The target is a protein-tyrosine-phosphatase from Nevskiaceae.

Target sequence: MFDRILVICTGNICRSPIAEGLLKARLSGKQVWSAGTMAMVGHGADPYSVEVSAEYGLDISAHRAQQLTLPMLQNADLVLTLDGSHSAWINGRYPQFRGKVHKLGKWRKDEDVPDPYRHPREDFVSAYQQMEAQVGDWLSKLK

Starting antibody Fv, with each chain numbered sequentially: VH: QVQLVQSGAEVKKPGASVKVSCETSGYISTSYYISWVRQAPGHGLEWMGWIIPKRGHTNYAQKLQGRVTMTTDTSTSTAYMELRSLRSDDTAVYYCARNDKGIFVMAYWGQGTLVTVSS VL: DIQMTQSPSSVSASVGDRVTITCRASQGIGGVFAWFQHKPGKAPKLLIYAGDELQSGVPSRFSGSGSGTDFTLTISSLQPEDFATYYCQQMFYDSDTFGQGTRLEIK

This is the structural model for those sequences.
Amino acid sequence: MFDRILVICTGNICRSPIAEGLLKARLSGKQVWSAGTMAMVGHGADPYSVEVSAEYGLDISAHRAQQLTLPMLQNADLVLTLDGSHSAWINGRYPQFRGKVHKLGKWRKDEDVPDPYRHPREDFVSAYQQMEAQVGDWLSKLK
Amino acid sequence: QVQLVQSGAEVKKPGASVKVSCETSGYISTSYYISWVRQAPGHGLEWMGWIIPKRGHTNYAQKLQGRVTMTTDTSTSTAYMELRSLRSDDTAVYYCARNDKGIFVMAYWGQGTLVTVSS
Amino acid sequence: DIQMTQSPSSVSASVGDRVTITCRASQGIGGVFAWFQHKPGKAPKLLIYAGDELQSGVPSRFSGSGSGTDFTLTISSLQPEDFATYYCQQMFYDSDTFGQGTRLEIK
């Protein structure tokens, strides 16, 4: 049912690359990618996102940020957002896709993942742990 | 509605320090950052640095390294910018600004604080 | 730091004219930039963010385009209140540098 999963944050360097990697590692046979609403196009994942992910056994070093486009939304079966601002951005511009847009934190009372951009490393550890738990919740819904 | 209210105008002598305050009203969040920008007479806008209120983490414009300190008091929702060893070319209007959630740009601006450095 | 170069440094135009101001980044910044309007005695006002997103409350005669290194602000039909200085700013990762400004004056 949900074979094509798109993960969205703002810059596509701090949060969504981690969530993309976590989903890819757990969901064999599904297509997972990520993009940003205001993407740092061409930039790799934040160095702290890469470091923290690597410490948990996840390699996201090949990630390059890309801007969210209409075709990406059209091609996705499920769109997972990292916080309410991403959902609002998509729903305001593309209300036709509202039915497939959900927060990654949906199953934890719509919990937002705070943006760690420009923050100390410990905020990236917290974000990783939140996304890992939230991805875990989704696995039972997607498998 | 978000408002940023800055402290009043100041007159200083060369070599002194100035500390400008910026109080945010309305919505308080530790996930936003505060940027400081100045404009000298006859010049354009110059970015001075930003601060993350949650941790006090900062990044300063290279030309101001060593002379500027930015701090916050999250309990009063107030950011501070201190510029030391003032020179006459530090005469400017100083602005604080804050981003909106989900974008990186400074959507909200303080009214500005004139700092005059005169010998 | 990423350098932002605006062109032209000033424009003389009449009410009703179409005006185009450009900004070039010294490296690729995607759409992580904004356009501001600044009038003497007032705070800068955000007009356009993310290349082409119009800020709430900004008239539709303002539009933005571009991504990467080359960005354009267009005012389709100038109004008396549009005479101001316009700045671009980048927020790509480390720093938040401004262009030098474009002064838009009454002809």

All the structures here are computer models, so every effect on binding is a prediction rather than a measurement.

Q: Heavy-chain Arg55, in CDR-H2, lies against target Pro120 and Glu122 and forms salt bridges with Glu122 and Asp123. Nearby, heavy-chain His57 only grazes target Arg118. So, R55K/H57R: good idea or bad idea for binding?

A: Good idea; predicted affinity rises, and this mutant becomes the running best. Lys55 keeps both salt bridges and the contact with Pro120. Arg57 settles against target Arg118 and His119 and hydrogen bonds to their backbone. Arginine's long reach and hydrogen bond donors suit exposed backbone carbonyls, which may explain the gain, although neither swap is tested alone.

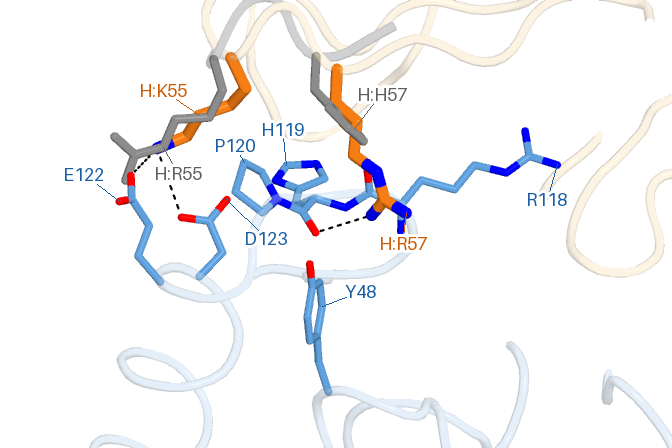
Heavy-chain R55K/H57R beside target Arg118, His119, Pro120, Glu122 and Asp123, with old side chains in gray, new ones in orange and target residues in blue. Here and below, any dashes link polar atoms that lie close in one sampled model; the text counts only contacts that most of the models share.

Q: Light-chain Ala50, in CDR-L2, rests against target Met38. Is predicted binding worse or better with A50L?

A: Much worse, and Ala50 stays. The mutant cannot be placed on the target with confidence, so there are no new contacts to read. Leucine suits methionine chemically, but it is considerably bulkier than alanine, and the likely trouble is a lack of room.

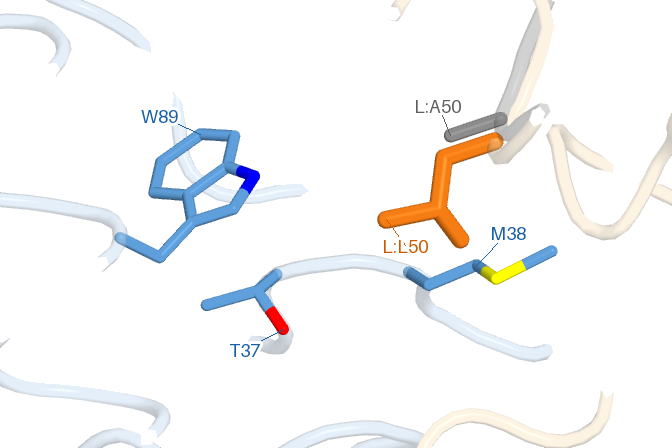
Light-chain A50L overlaid on the earlier pose, near target Thr37, Met38 and Trp89.

Q: Heavy-chain Lys101, in CDR-H3, makes a salt bridge with target Asp112, while light-chain Asp52, in CDR-L2, just brushes target Arg93. Is the mutant with heavy-chain K101Y and light-chain D52E predicted to be a poorer binder than the running best?

A: Yes, a far poorer one in the model, and both swaps are dropped. No reliable pose emerges. Tyrosine cannot replace lysine's positive charge opposite an aspartate, which makes it a plausible culprit, but the longer acid on the light chain could contribute too.

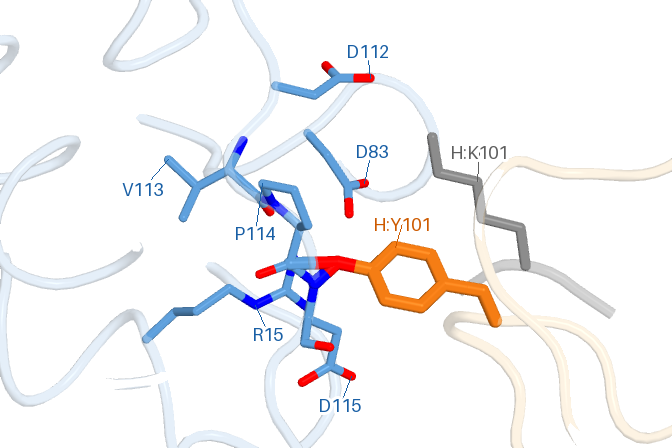
Heavy-chain K101Y near target Asp83, Asp112, Pro114 and Asp115.

Q: Heavy-chain Lys55 touches target Pro120 and pairs with Glu122 and Asp123. Is the K55G mutant expected to bind less well than the running best?

A: No, about as well by prediction, and the running best keeps its lysine. Gly55 retains only a faint contact with Pro120, but neighboring heavy-chain Lys54 now lies against target Asp123 and forms a salt bridge with it. That compensation may be why losing a whole charged side chain matters so little.

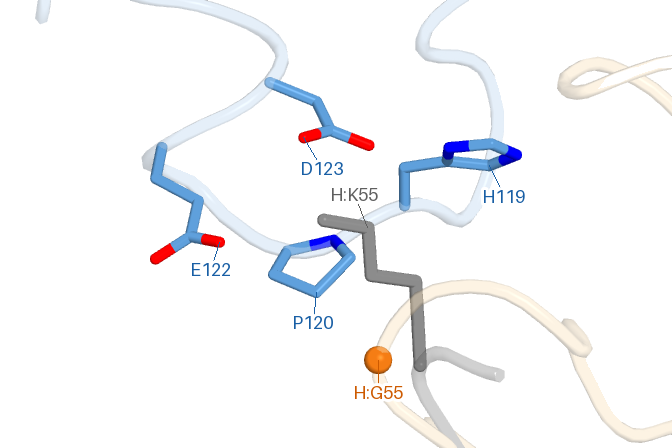
Heavy-chain K55G beside target His119, Pro120, Glu122 and Asp123.

Q: Heavy-chain Gly102, in CDR-H3, hydrogen bonds through its backbone to target Thr10. Light-chain Tyr93, in CDR-L3, sits against target Ile13, His43 and Tyr117, hydrogen bonds to Asp46, and uses its backbone to bond with Tyr117 and Arg118. Is the mutant with heavy-chain G102F and light-chain Y93N a stronger predicted binder than the running best?

A: No, it is predicted to be far weaker, and it is set aside. The model finds no trustworthy binding arrangement. Phenylalanine adds bulk where the backbone approaches the target closely, and asparagine gives up a broad aromatic surface. Either change could account for the loss.

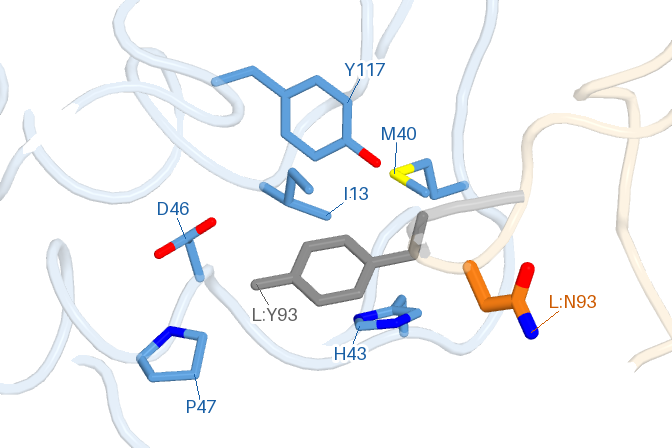
Light-chain Y93N among target Ile13, Met40, His43, Asp46 and Tyr117.

Q: Light-chain Phe33, in CDR-L1, has only a glancing contact with target Met38. Does F33M cost us anything in predicted binding?

A: Yes, a great deal of predicted binding is lost, so Phe33 remains. The mutant has no dependable pose, and so faint an original contact does not explain that. Phe33 may help shape the antibody's own loops, though this is only an inference.

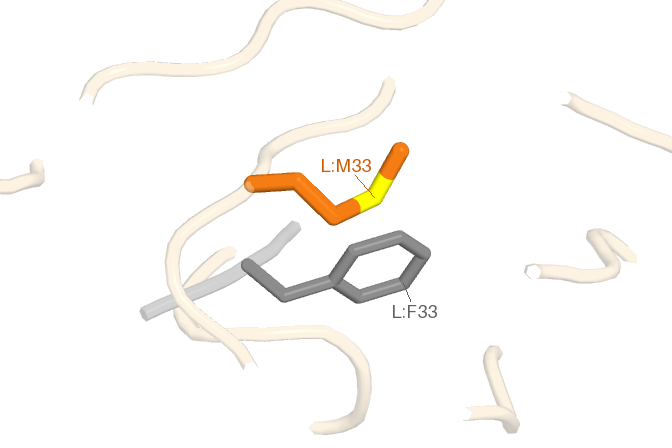
Light-chain F33M, with no target residue close enough to be drawn.

Q: Heavy-chain Phe104, in CDR-H3, nestles among target Thr10, Gly11, Met38, Met40 and Tyr117. What about F104Y: good idea or bad idea for binding?

A: Good idea; computed affinity rises, and Tyr104 joins the running best. The ring keeps all those neighbors and adds a hydrogen bond to the backbone of target Gly11. This pocket offers both greasy side chains and polar groups, so it probably rewards an aromatic ring that can also hydrogen bond.

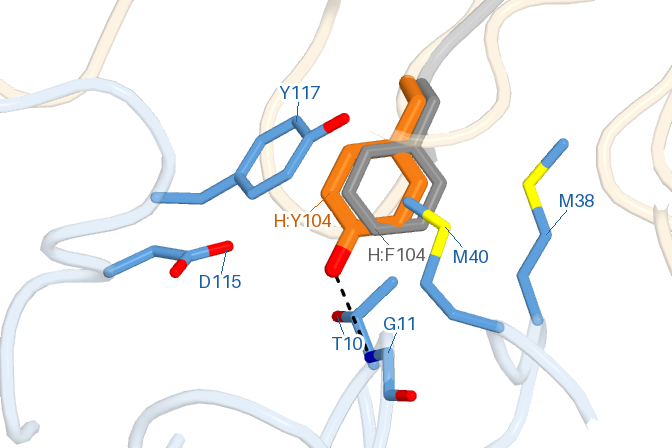
Heavy-chain F104Y among target Thr10, Gly11, Met38, Met40, Asp115 and Tyr117.

Q: Light-chain Phe92, in CDR-L3, leans on target Met40 and His43. Is modeled binding worse or better with F92W?

A: Worse, and Phe92 is kept. Trp92 touches the same two target residues, so the contacts do not reveal the cause. The larger ring finds no new partner and may simply fit less comfortably.

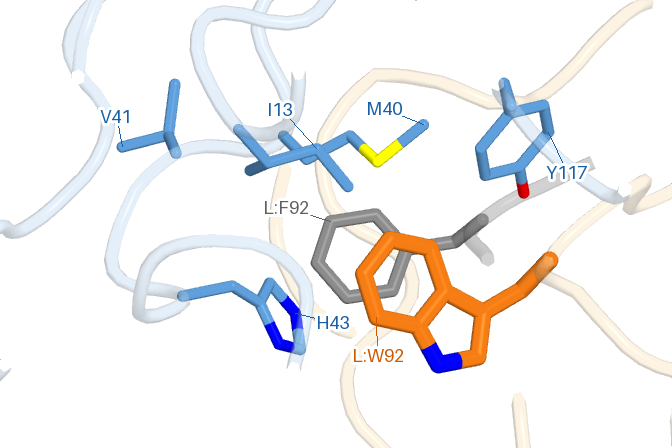
Light-chain F92W near target Met40, Val41, His43 and Tyr117.

Q: Heavy-chain Gly102 still makes its backbone bond to target Thr10. Light-chain Tyr93 still contacts target Ile13, His43 and Tyr117, with hydrogen bonds to Asp46, Tyr117 and Arg118. Is the mutant with heavy-chain G102Y and light-chain Y93L predicted to be a poorer binder than the running best?

A: Yes, a much poorer predicted binder, and neither swap is kept. Tyr102 touches target Ser85 but loses the Thr10 bond. Leu93 holds on to His43 and the backbone bonds, while giving up the Asp46 bond and the packing against Ile13 and Tyr117. Heavy-chain Lys101 also loses its salt bridge to target Asp112, and heavy-chain Tyr104 leaves target Met38. Together these suggest a displaced CDR-H3 and thinner packing by CDR-L3, but the blame cannot be divided between the swaps.

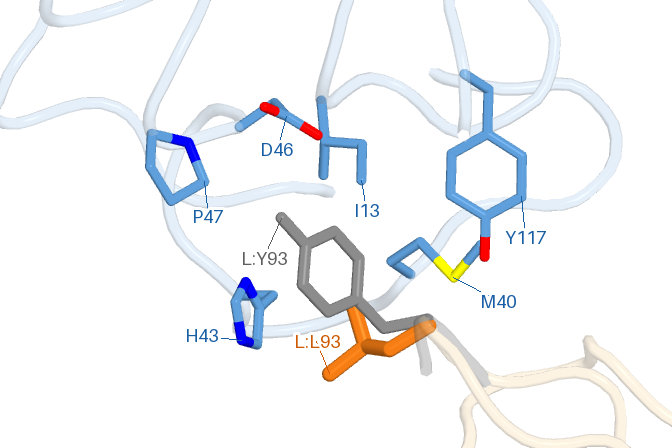
Light-chain Y93L among target Ile13, Met40, His43, Asp46 and Tyr117.

Q: Light-chain Phe33 and Asp52 only skim target Met38 and Arg93, respectively. Is the F33G/D52L mutant expected to bind less well than the running best?

A: Yes, less well in the model, so the running best stands. Neither new residue keeps a steady contact with the target, yet the heavy chain's contacts shift. Its Gly102, Ile103 and Tyr104 gain interactions with target Ser85, Met38 and Asp115, respectively. Meanwhile heavy-chain Tyr33 stops packing against target Arg118, and heavy-chain Lys55 and Lys101 lose their salt bridges to target Glu122 and Asp112. The swaps appear to act indirectly, perhaps by changing how the antibody sits.

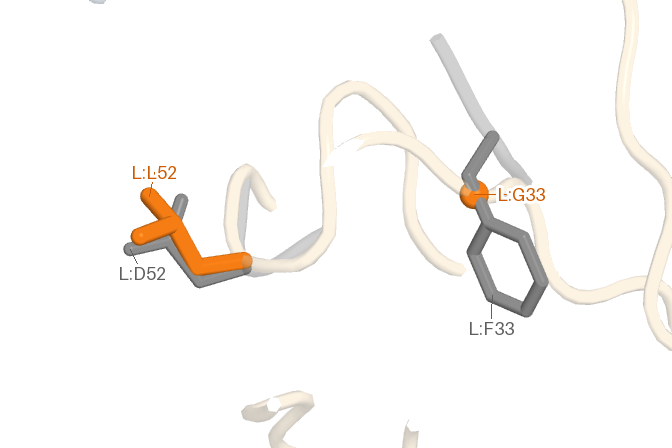
Light-chain F33G/D52L with the old binder overlaid on the new pose and no target residue near enough to show.

Q: Heavy-chain Tyr104 fits among target Thr10, Gly11, Met38, Met40 and Tyr117 and hydrogen bonds to the Gly11 backbone. Is the Y104W mutant a stronger predicted binder than the running best?

A: Yes, stronger by prediction, and it takes over as the running best. Trp104 trades target Met38 for Ile13, and the Gly11 hydrogen bond for one to Asp115. Elsewhere, heavy-chain Gly102 gains a backbone bond to target Ser85, while light-chain Tyr93 picks up target Met40 and loses its Asp46 bond. Tryptophan, like tyrosine, combines a ring with a hydrogen bond donor, and its larger surface probably fills the pocket better.

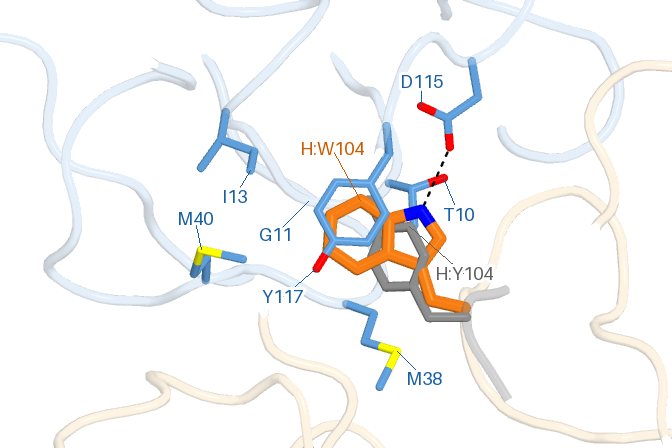
Heavy-chain Y104W among target Thr10, Gly11, Ile13, Met40, Asp115 and Tyr117.

Q: Light-chain Gly30, in CDR-L1, lightly touches target Ala39, Met40, Val41 and His43. Light-chain Asp96, in CDR-L3, forms a salt bridge with target Arg118. Does G30R/D96N cost us anything in predicted binding?

A: Yes, the predicted loss is large, and the mutant is discarded. It has no convincing pose. Asparagine has roughly the shape of aspartate but lacks the charge that attracts Arg118, and arginine may crowd a spot that glycine occupies easily. This pair cannot separate the two effects.

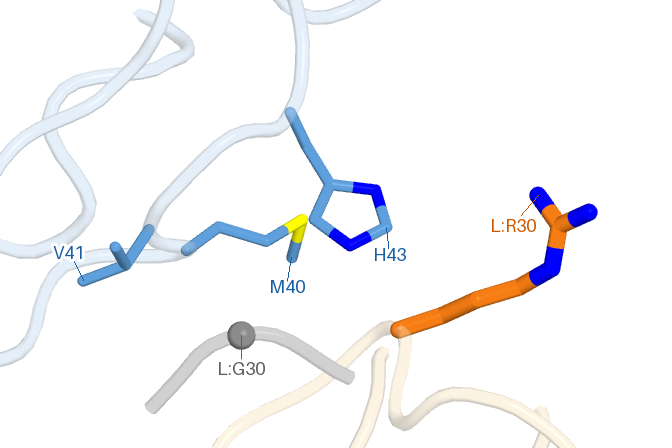
Light-chain G30R superimposed on the earlier pose, near target Met40, Val41 and His43.

Q: Light-chain Phe33 is marginally in contact with target Met38, and light-chain Asp96 pairs with target Arg118. Now F33W/D96G: good idea or bad idea for binding?

A: Bad idea; predicted binding drops sharply, and both original residues stay. Again the model cannot settle on a pose. Glycine removes the acid facing Arg118, but position 33 has already proved sensitive by itself, so either swap might be responsible.

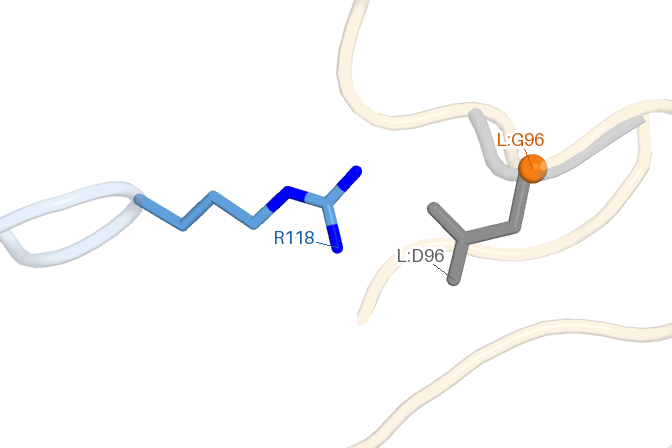
Light-chain D96G overlaid on the earlier pose, beside target Arg118.

Q: Light-chain Val32, in CDR-L1, presses against target Met40. Is predicted binding worse or better with V32L?

A: Neither; it is about unchanged, and Val32 is retained. Leu32 touches the same methionine and gains no other partner. This spot seems to accept a slightly larger hydrophobic side chain without rewarding it.

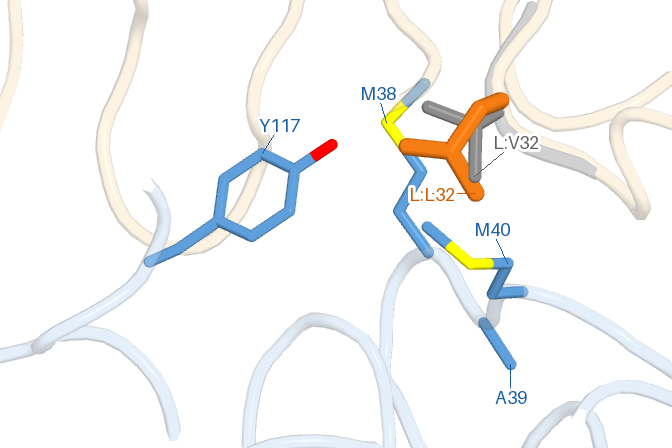
Light-chain V32L near target Met38, Ala39, Met40 and Tyr117.

Q: Light-chain Asp96 has its salt bridge to target Arg118. Is the D96Q mutant predicted to be a poorer binder than the running best?

A: Yes, far poorer in the model, so Asp96 stays. No well-defined pose is found, and this time the swap stands alone. Glutamine is longer than aspartate as well as neutral. Since the mutants carrying asparagine or glycine here also fare badly, the simplest inference is that Arg118 needs a negatively charged partner.

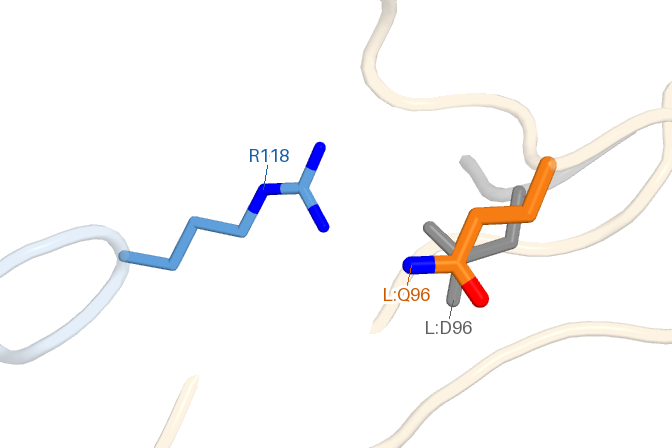
Light-chain D96Q beside target Arg118.

Q: Light-chain Ile29, in CDR-L1, makes only slight contact with target His43. Is the I29L mutant expected to bind less well than the running best?

A: No, about as well by prediction, and Ile29 is left in place. Leu29 brushes target Met40 and His43 without engaging either firmly. Exchanging hydrophobic residues of equal size at the edge of the interface apparently changes little.

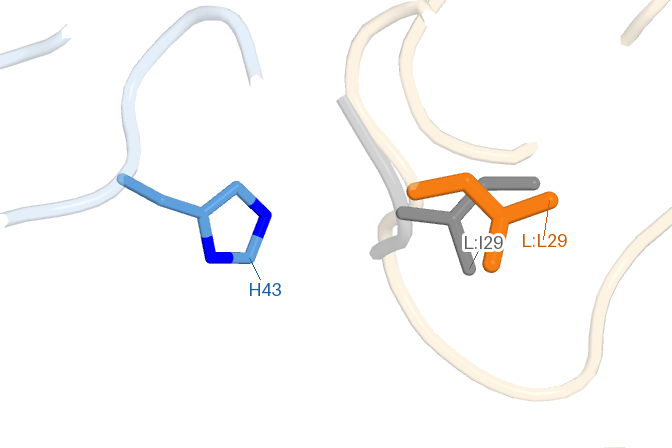
Light-chain I29L near target His43.

Q: Light-chain Tyr93 now rests on target Ile13, Met40 and Tyr117, and its backbone bonds to Tyr117 and Arg118. Is the Y93F mutant a stronger predicted binder than the running best?

A: No, it is predicted to be weaker, and Tyr93 stays. Phe93 keeps those contacts and adds target His43, while heavy-chain Thr30 gains a backbone bond to target His119. The contacts therefore do not explain the decline. The hydroxyl seems to matter, even though its earlier bond to target Asp46 is already absent from the running best.

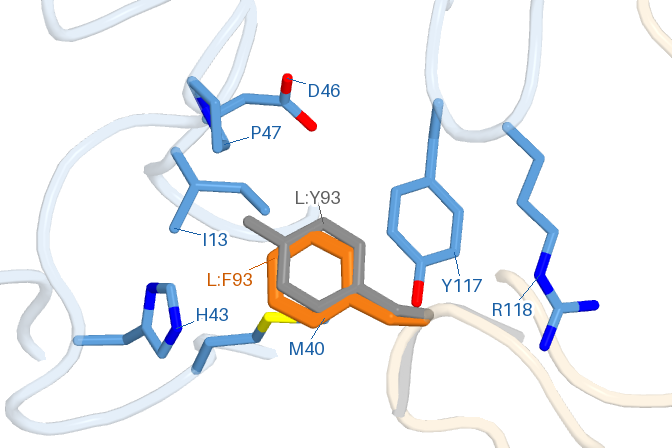
Light-chain Y93F among target Ile13, Met40, His43, Asp46, Tyr117 and Arg118.

The overall best design differs from the start by heavy-chain R55K/H57R/F104W. It has a confidently modeled interface and is predicted to bind far better than the starting antibody.

Final sequence: VH: QVQLVQSGAEVKKPGASVKVSCETSGYISTSYYISWVRQAPGHGLEWMGWIIPKKGRTNYAQKLQGRVTMTTDTSTSTAYMELRSLRSDDTAVYYCARNDKGIWVMAYWGQGTLVTVSS VL: DIQMTQSPSSVSASVGDRVTITCRASQGIGGVFAWFQHKPGKAPKLLIYAGDELQSGVPSRFSGSGSGTDFTLTISSLQPEDFATYYCQQMFYDSDTFGQGTRLEIK

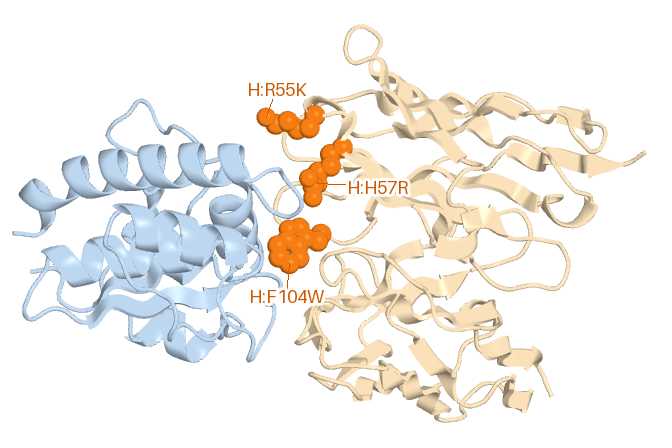
The whole final complex, with the target in pale blue, the binder in pale orange and the side chains that differ from the start as orange spheres.

For this target, the predictions favor a large aromatic residue with a hydrogen bond donor at heavy-chain 104. Tryptophan does best of those tried, lying among target Thr10, Gly11, Ile13, Met40 and Tyr117 and bonding to Asp115. They also favor surrounding target Arg118, with light-chain Asp96 supplying the opposite charge and heavy-chain Tyr33, Trp50 and Ile52 packing against it. Heavy-chain Arg57, introduced together with Lys55, reaches its backbone. Position 55 itself is forgiving, probably because heavy-chain Lys54 can take over the pairing with target Asp123.

Around target Met38, Met40 and His43, the models prefer hydrophobic side chains of the right size: alanine at light-chain 50, valine or leucine at 32, phenylalanine at 92 and tyrosine at 93. They argue against enlarging light-chain Ala50 or Phe92, neutralizing light-chain Asp96, and replacing light-chain Tyr93 or Phe33, however little the latter touches the target. Keeping heavy-chain Lys101 and Gly102 and light-chain Gly30 and Asp52 also looks prudent, although that evidence comes only from paired swaps.